Shaping a nanobody interface against a bacterial cytoplasmic protein

The surface this nanobody covers on its target, a bacterial cytoplasmic protein, is mostly helical. It offers a stretch of aliphatic and aromatic side chains along with positively charged arginine and lysine.

Target sequence: MTATITEKDREMARRCVECPVCTRARRKQRGVIFWFVKAIEDGLCPYCQAYERVYGRKAHEPEPRQP

Starting nanobody: EVQLLESGGGEVQPGGSLRLSCAASGFTSSIMLYSWYRQAPGKQREWVSTIAINGAYLYAESVKGRFTISRDNAKNTLYLQMSSLRAEDTAVYYCAANTADSEADDFTDPNLVDYWGQGTLVTVKP

Modelled complex:
Amino acid sequence: MTATITEKDREMARRCVECPVCTRARRKQRGVIFWFVKAIEDGLCPYCQAYERVYGRKAHEPEPRQP
Amino acid sequence: EVQLLESGGGEVQPGGSLRLSCAASGFTSSIMLYSWYRQAPGKQREWVSTIAINGAYLYAESVKGRFTISRDNAKNTLYLQMSSLRAEDTAVYYCAANTADSEADDFTDPNLVDYWGQGTLVTVKP
């Protein structure tokens, strides 16, 4: 049984997509900002949790690339 | 350049409360993480808490439930509300900042802080 993704979930996930902290983590994949995001994303950041619900990946994971 | 200026330190009785402030100035848009560290006499500087510009935060285990980190975006000011203070909380407290270019894998390592304040002394009298 899967929870329905709400419009609030999509708005919170968009905040994570646009967040400079999470964007830096996803792009760099190393460094202090990356490790901070990994430390907080599962339990301490509701935007990161919404991102995972909407996109099926953690806030720190690299976004899929298009050549 | 970034400048950080702490205030709010002083003497307090055990069980008391104190609120520290850190005013950030200069090119503050480069900052992504703000932290508090502290250094007791004869000890190494230790991480206390971090807050990111997206509002997410973490605390050292020794201060969870007693200290609250927060930030006022409009004033570029970082706060540490301390309560239930104990003698072991006596230390010089430092405001700290990391930018996007901070490379280390340990976000709590004081050697990898990009900018430091000058410190404010907190004394919890026995």
């Amino acid at each position: 049984m899967t929870a329905t993704i709400t419009e609030k979930d999509r708005e919170m996930a968009r905040r994570c997509v646009e967040c400079p902290v999470c964007t830096r983590a996803r792009r760099k994949q190393r460094g202090v900002i990356f490790w901070f995001v990994k430390a907080i994303e599962d339990g301490l950041c509701p935007y990161c949790q919404a991102y995972e619900r909407v996109y099926g990946r953690k806030a720190h994971e690299p976004e899929p690339r298009q050549p | 350049e970034v400048q950080l200026l702490e205030s709010g330190g002083g003497e307090v009785q055990p069980g008391g409360s104190l609120r520290l402030s850190c005013a950030a100035s200069g090119f503050t848009s480069s900052i992504m993480l703000y932290s508090w560290y502290r250094q007791a006499p004869g000890k190494q500087r230790e991480w206390v808490s971090t807050i990111a510009i997206n509002g997410a935060y973490l605390y050292a285990e020794s201060v969870k439930g007693r200290f609250t980190i927060s930030r006022d975006n409009a004033k570029n000011t970082l706060y540490l509300q301390m309560s239930s203070l104990r003698a072991e909380d006596t230390a010089v407290y430092y405001c700290a900042a990391n930018t996007a270019d901070s490379e280390a894998d340990d976000f709590t390592d004081p050697n990898l802080v990009d900018y430091w304040g000058q410190g404010t002394l907190v004394t919890v009298k026995p």

All structures here are computer models, and effects on binding are predicted from them rather than measured. Residues are numbered sequentially along each chain, not by an antibody scheme. Each mutant carries one swap in the template, the best nanobody so far.

The swap L33G, in CDR1, is predicted to diminish binding. The leucine rests against target I33 and F36, whereas the glycine mutant cannot be placed reliably on the target. Removing the side chain probably leaves this hydrophobic patch uncovered.

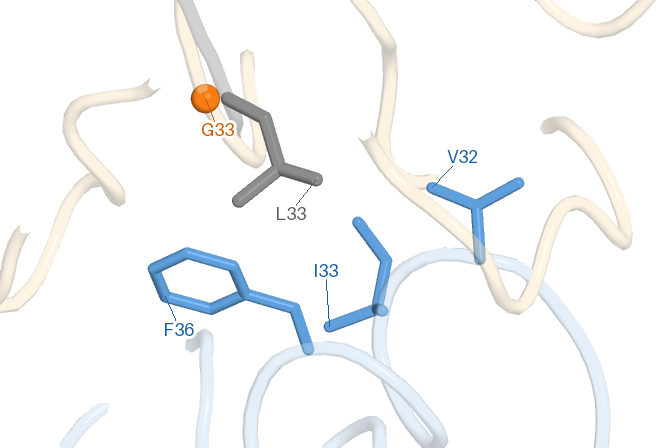
L33G is laid onto the template's pose near target V32, I33 and F36, with the old side chain gray, the new residue orange and target residues blue. These views use one predicted model apiece and draw its polar contacts as dashes; the description keeps to bonds found in a majority of the models.

With D101T, in CDR3, predicted affinity is lower. The aspartate forms a salt bridge with target R24, which neutral threonine cannot replace. The mutant's binding geometry is uncertain, however, so either the lost charge or threonine's branched shape could be responsible.

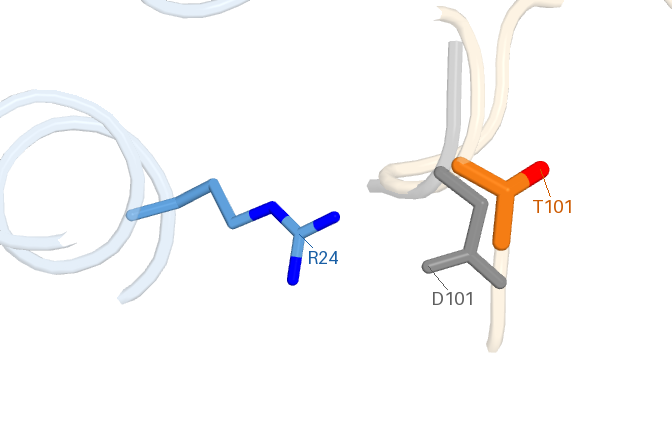
D101T is shown beside target R24.

Y57F, in CDR2, leaves predicted binding about the same, and the starting design remains the template. Both rings only graze target F36, I40 and L44, so the tyrosine hydroxyl seems to contribute little.

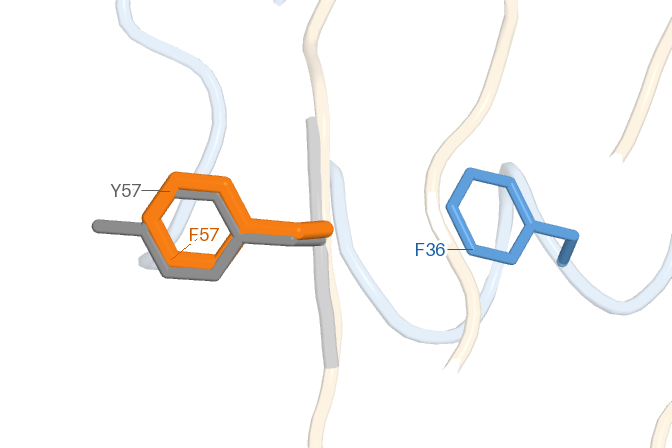
Y57F is shown with target F36.

Next door, L58H makes little difference to predicted affinity and is not kept. Leucine lies against target F36, I40 and L44, and histidine retains the latter two. Elsewhere, binder A56 gains contact with target C45 and binder D101 with target R24, while binder N54 loses target V21 and binder A100 loses target R24. These shifts may roughly cancel.

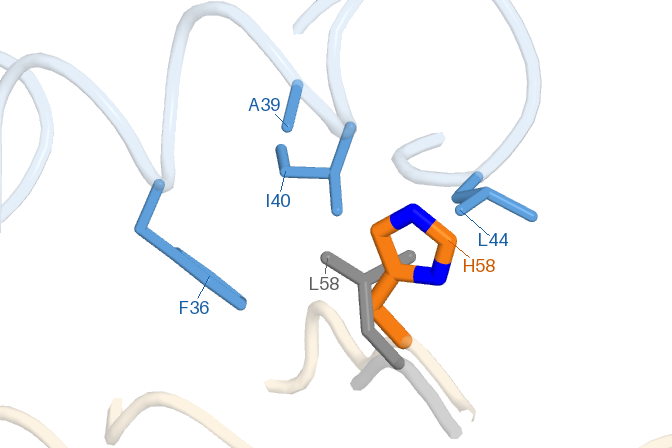
L58H is shown among target F36, A39, I40 and L44.

A100D, in CDR3, is predicted to boost binding, and this mutant becomes the template. Alanine leans on target R24 and makes a backbone hydrogen bond to it, yet aspartate hardly meets that residue. The contacts therefore do not explain the gain, although extra negative charge near a basic patch may help at longer range.

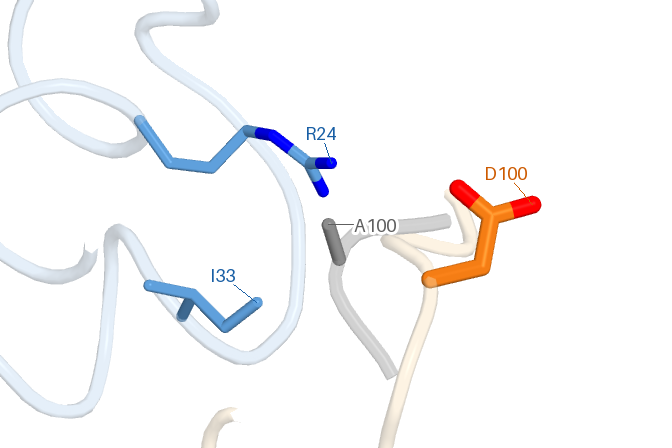
A100D is shown near target R24 and I33.

On this template, Y57L leaves predicted affinity essentially unchanged and is set aside. Leucine, like tyrosine, merely skirts target F36, I40 and L44. Since phenylalanine behaves the same way, binder position 57 appears peripheral.

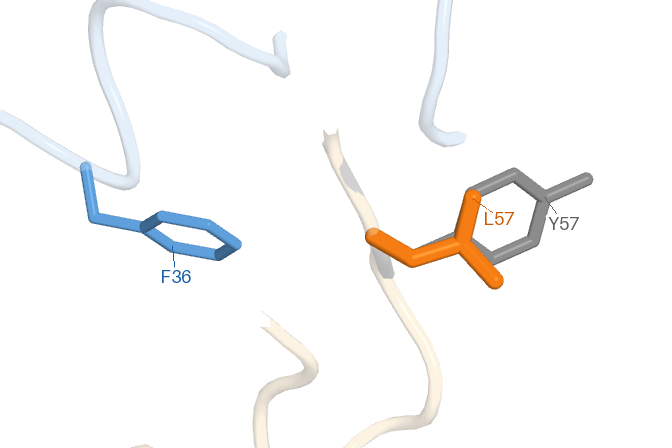
Y57L is shown with target F36.

Predicted affinity is lower for M32F, in CDR1. Methionine fits against target P20, R24 and I33, but modelling finds no dependable arrangement for the mutant. A rigid ring may be unable to follow a contour that a flexible chain can.

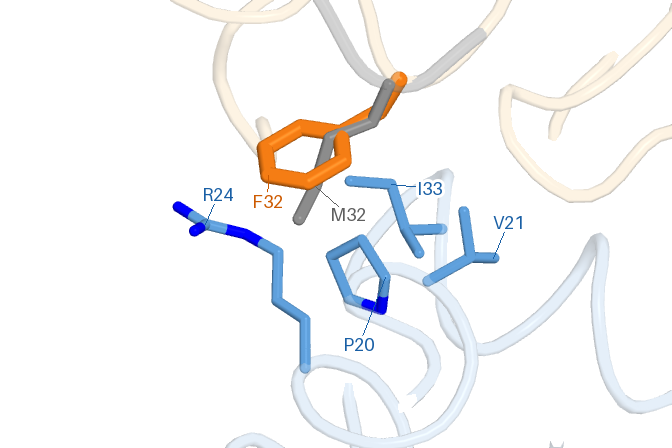
M32F is shown among target P20, V21, R24 and I33.

D101S has no clear effect on predicted binding, so aspartate stays. The aspartate pairs with target R24, touches target G31 and I33, and hydrogen-bonds to the backbone of the latter. Serine holds no consistent contact, though binder N98 now reaches target V32. Charge at position 101 thus seems dispensable here. The contrast with D101T could reflect serine's smaller size, or the neighbouring D100 that the earlier template lacks.

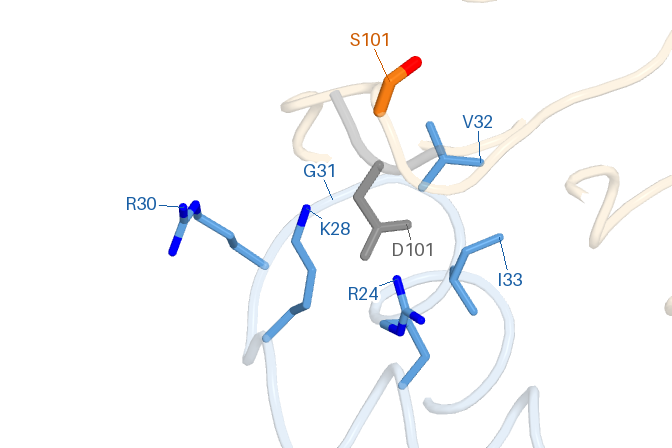
D101S is shown with target R24, K28 and R30 through I33.

The CDR3 swap A104L is predicted to diminish binding. Alanine's backbone hydrogen bond to target W35 gives way to one between the main chains of the leucine and target V32, and binder N98 also gains contact with that valine. These changes show no obvious penalty, but a bulky side chain may be awkward in this part of the loop.

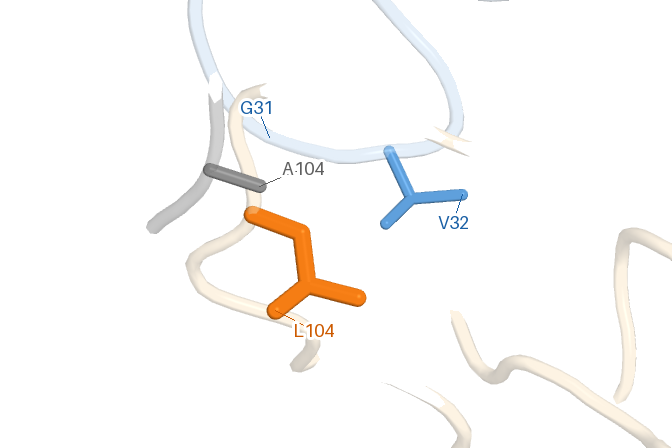
A104L is shown beside target G31 and V32.

With L33E, predicted affinity is far lower. Leucine covers target I33 and F36, and the glutamate mutant has no trustworthy placement. Glycine and glutamate both take away a hydrophobic partner for that patch, and glutamate probably adds the cost of burying a charge.

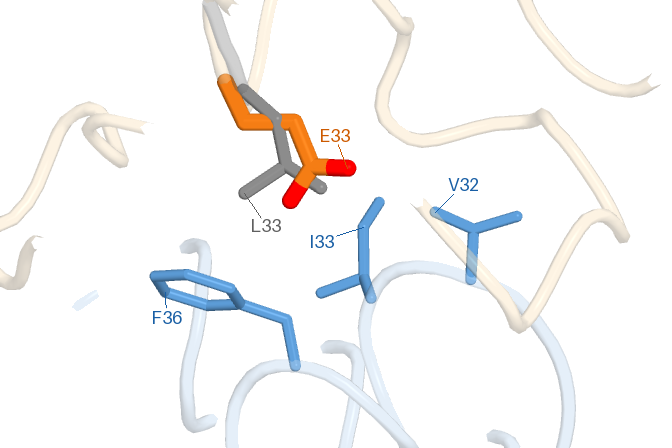
L33E is laid onto the template's pose near target V32, I33 and F36.

A56I, in CDR2, gives higher predicted affinity and joins A100D in the template. Alanine touches target F36 and I40, while isoleucine gives up F36, keeps I40 and extends to L44 and C45. Binder A104 also gains contact with target V32. The larger nonpolar side chain plausibly fills this end of the hydrophobic surface better.

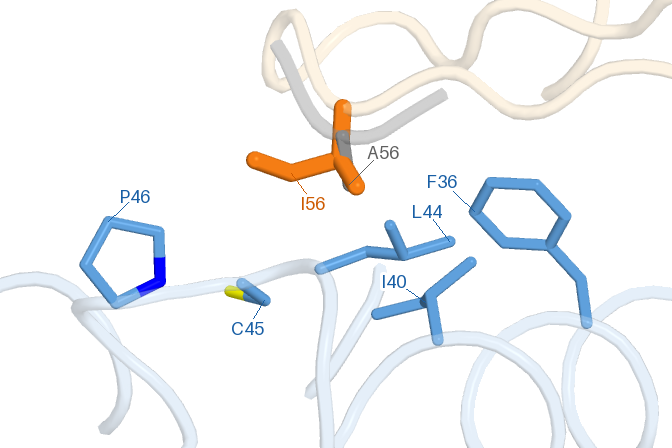
A56I is shown among target F36, I40, L44, C45 and P46.

A104G is predicted to boost binding greatly and is carried forward. Alanine sits against target G31 and V32, with a backbone hydrogen bond to target W35. Glycine instead bonds main chain to main chain with target V32. Nearby, binder D100 gains packing and a backbone hydrogen bond with target R24, and binder D101 gains a salt bridge to the same arginine, although binder F107 loses target V32. Leucine at position 104 makes the same main-chain bond with the opposite outcome, so that bond alone cannot be the explanation. More likely, glycine's small size and flexibility let the whole loop settle.

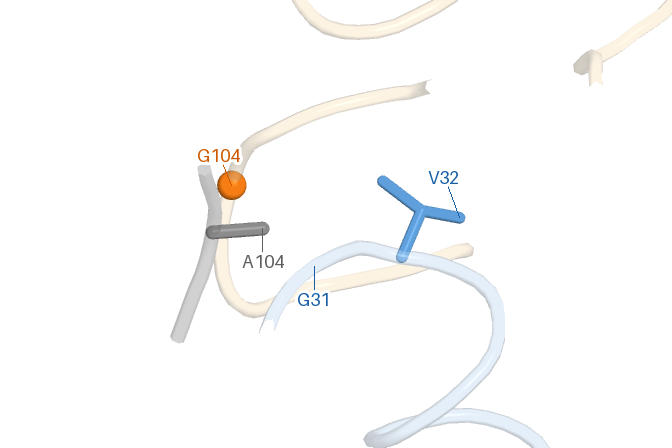
A104G is shown beside target G31 and V32.

For the adjacent swap E103Y, predicted affinity is much lower. Glutamate forms salt bridges with target K28 and R30, whereas tyrosine only brushes target R30 and V32. Binder D101 also loses its backbone hydrogen bond to target K28. A neutral ring appears to be a poor substitute for an acid facing these basic side chains.

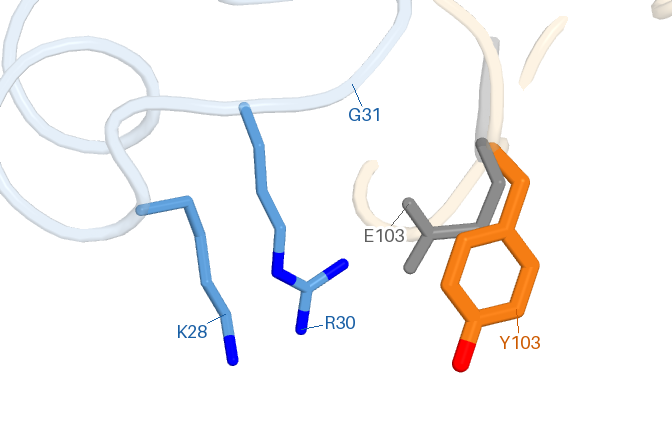
E103Y is shown near target K28, R30 and G31.

M32F, now made in the template carrying I56 and G104, is predicted to diminish binding sharply. Phenylalanine meets target P20, V21, R24 and I33 just as methionine does, but its surroundings shift. Binder N54 loses target V21, binder D100 trades its packing and backbone hydrogen bond with target R24 for a salt bridge, and binder D101 gains contacts with target R24 and I33. This mixed picture does not explain so large a drop, though both M32F mutants suggest that the ring fits poorly.

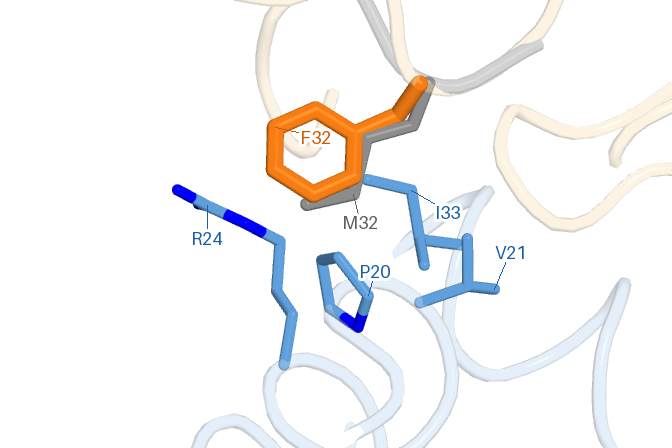
M32F is shown with target P20, V21, R24 and I33.

D100T gives far lower predicted affinity. Aspartate lies against target R24 and makes a backbone hydrogen bond to it, while threonine has only glancing contact with target V32 and I33. Binder M32, I56 and N98 lose target R24, L44 and V32 respectively, although binder F107 regains that valine. Aspartate outperforms both alanine and threonine, which points to a benefit from negative charge here.

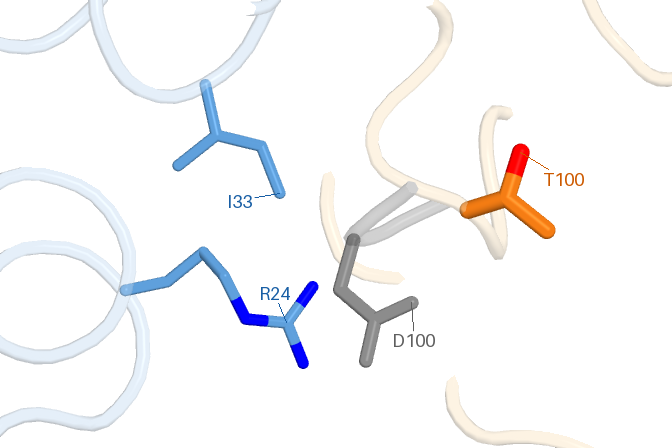
D100T is shown near target R24 and I33.

In CDR2, I53S is predicted to diminish binding. Isoleucine nestles against target P20 and V21, whereas serine scarcely reaches the valine. A short polar side chain probably cannot cover this nonpolar spot.

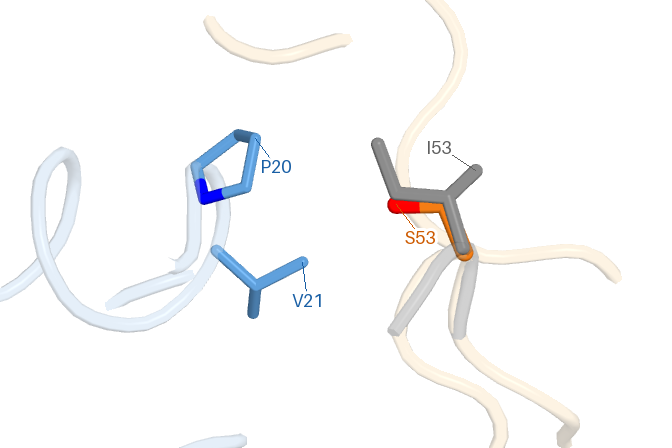
I53S is shown beside target P20 and V21.

The best design of the series combines A56I, A100D and A104G. Its predicted affinity is far higher than that of the starting nanobody, and its interface is modelled with confidence.

Final nanobody: EVQLLESGGGEVQPGGSLRLSCAASGFTSSIMLYSWYRQAPGKQREWVSTIAINGIYLYAESVKGRFTISRDNAKNTLYLQMSSLRAEDTAVYYCAANTDDSEGDDFTDPNLVDYWGQGTLVTVKP

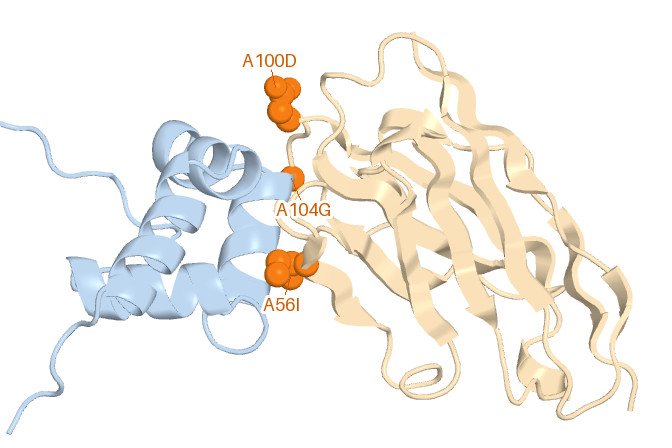
The whole final complex is shown with the target pale blue, the binder pale orange and the side chains that differ from the start as orange spheres.

The predictions favor a binder that covers this target's hydrophobic surface with well-fitting nonpolar side chains. In CDR1, that means flexible M32 against target P20, V21, R24 and I33, and L33 against target I33 and F36. In CDR2, it means I53 over target P20 and V21, and I56 reaching target I40, L44 and C45. Binder positions 57 and 58 tolerate the swaps tried.

Opposite the target's basic patch, the predictions favor an acidic CDR3, with D100 beside target R24, E103 bridging target K28 and R30, and a glycine at position 104 where the loop meets the backbone of target V32. Binder D101 also forms salt bridges, though its charge seems less essential. The changes to avoid are small or polar residues at binder positions 33 and 53, above all an acid at 33, along with phenylalanine at 32, threonine at 101, bulk at 104, and loss of the negative charge at 100 or 103.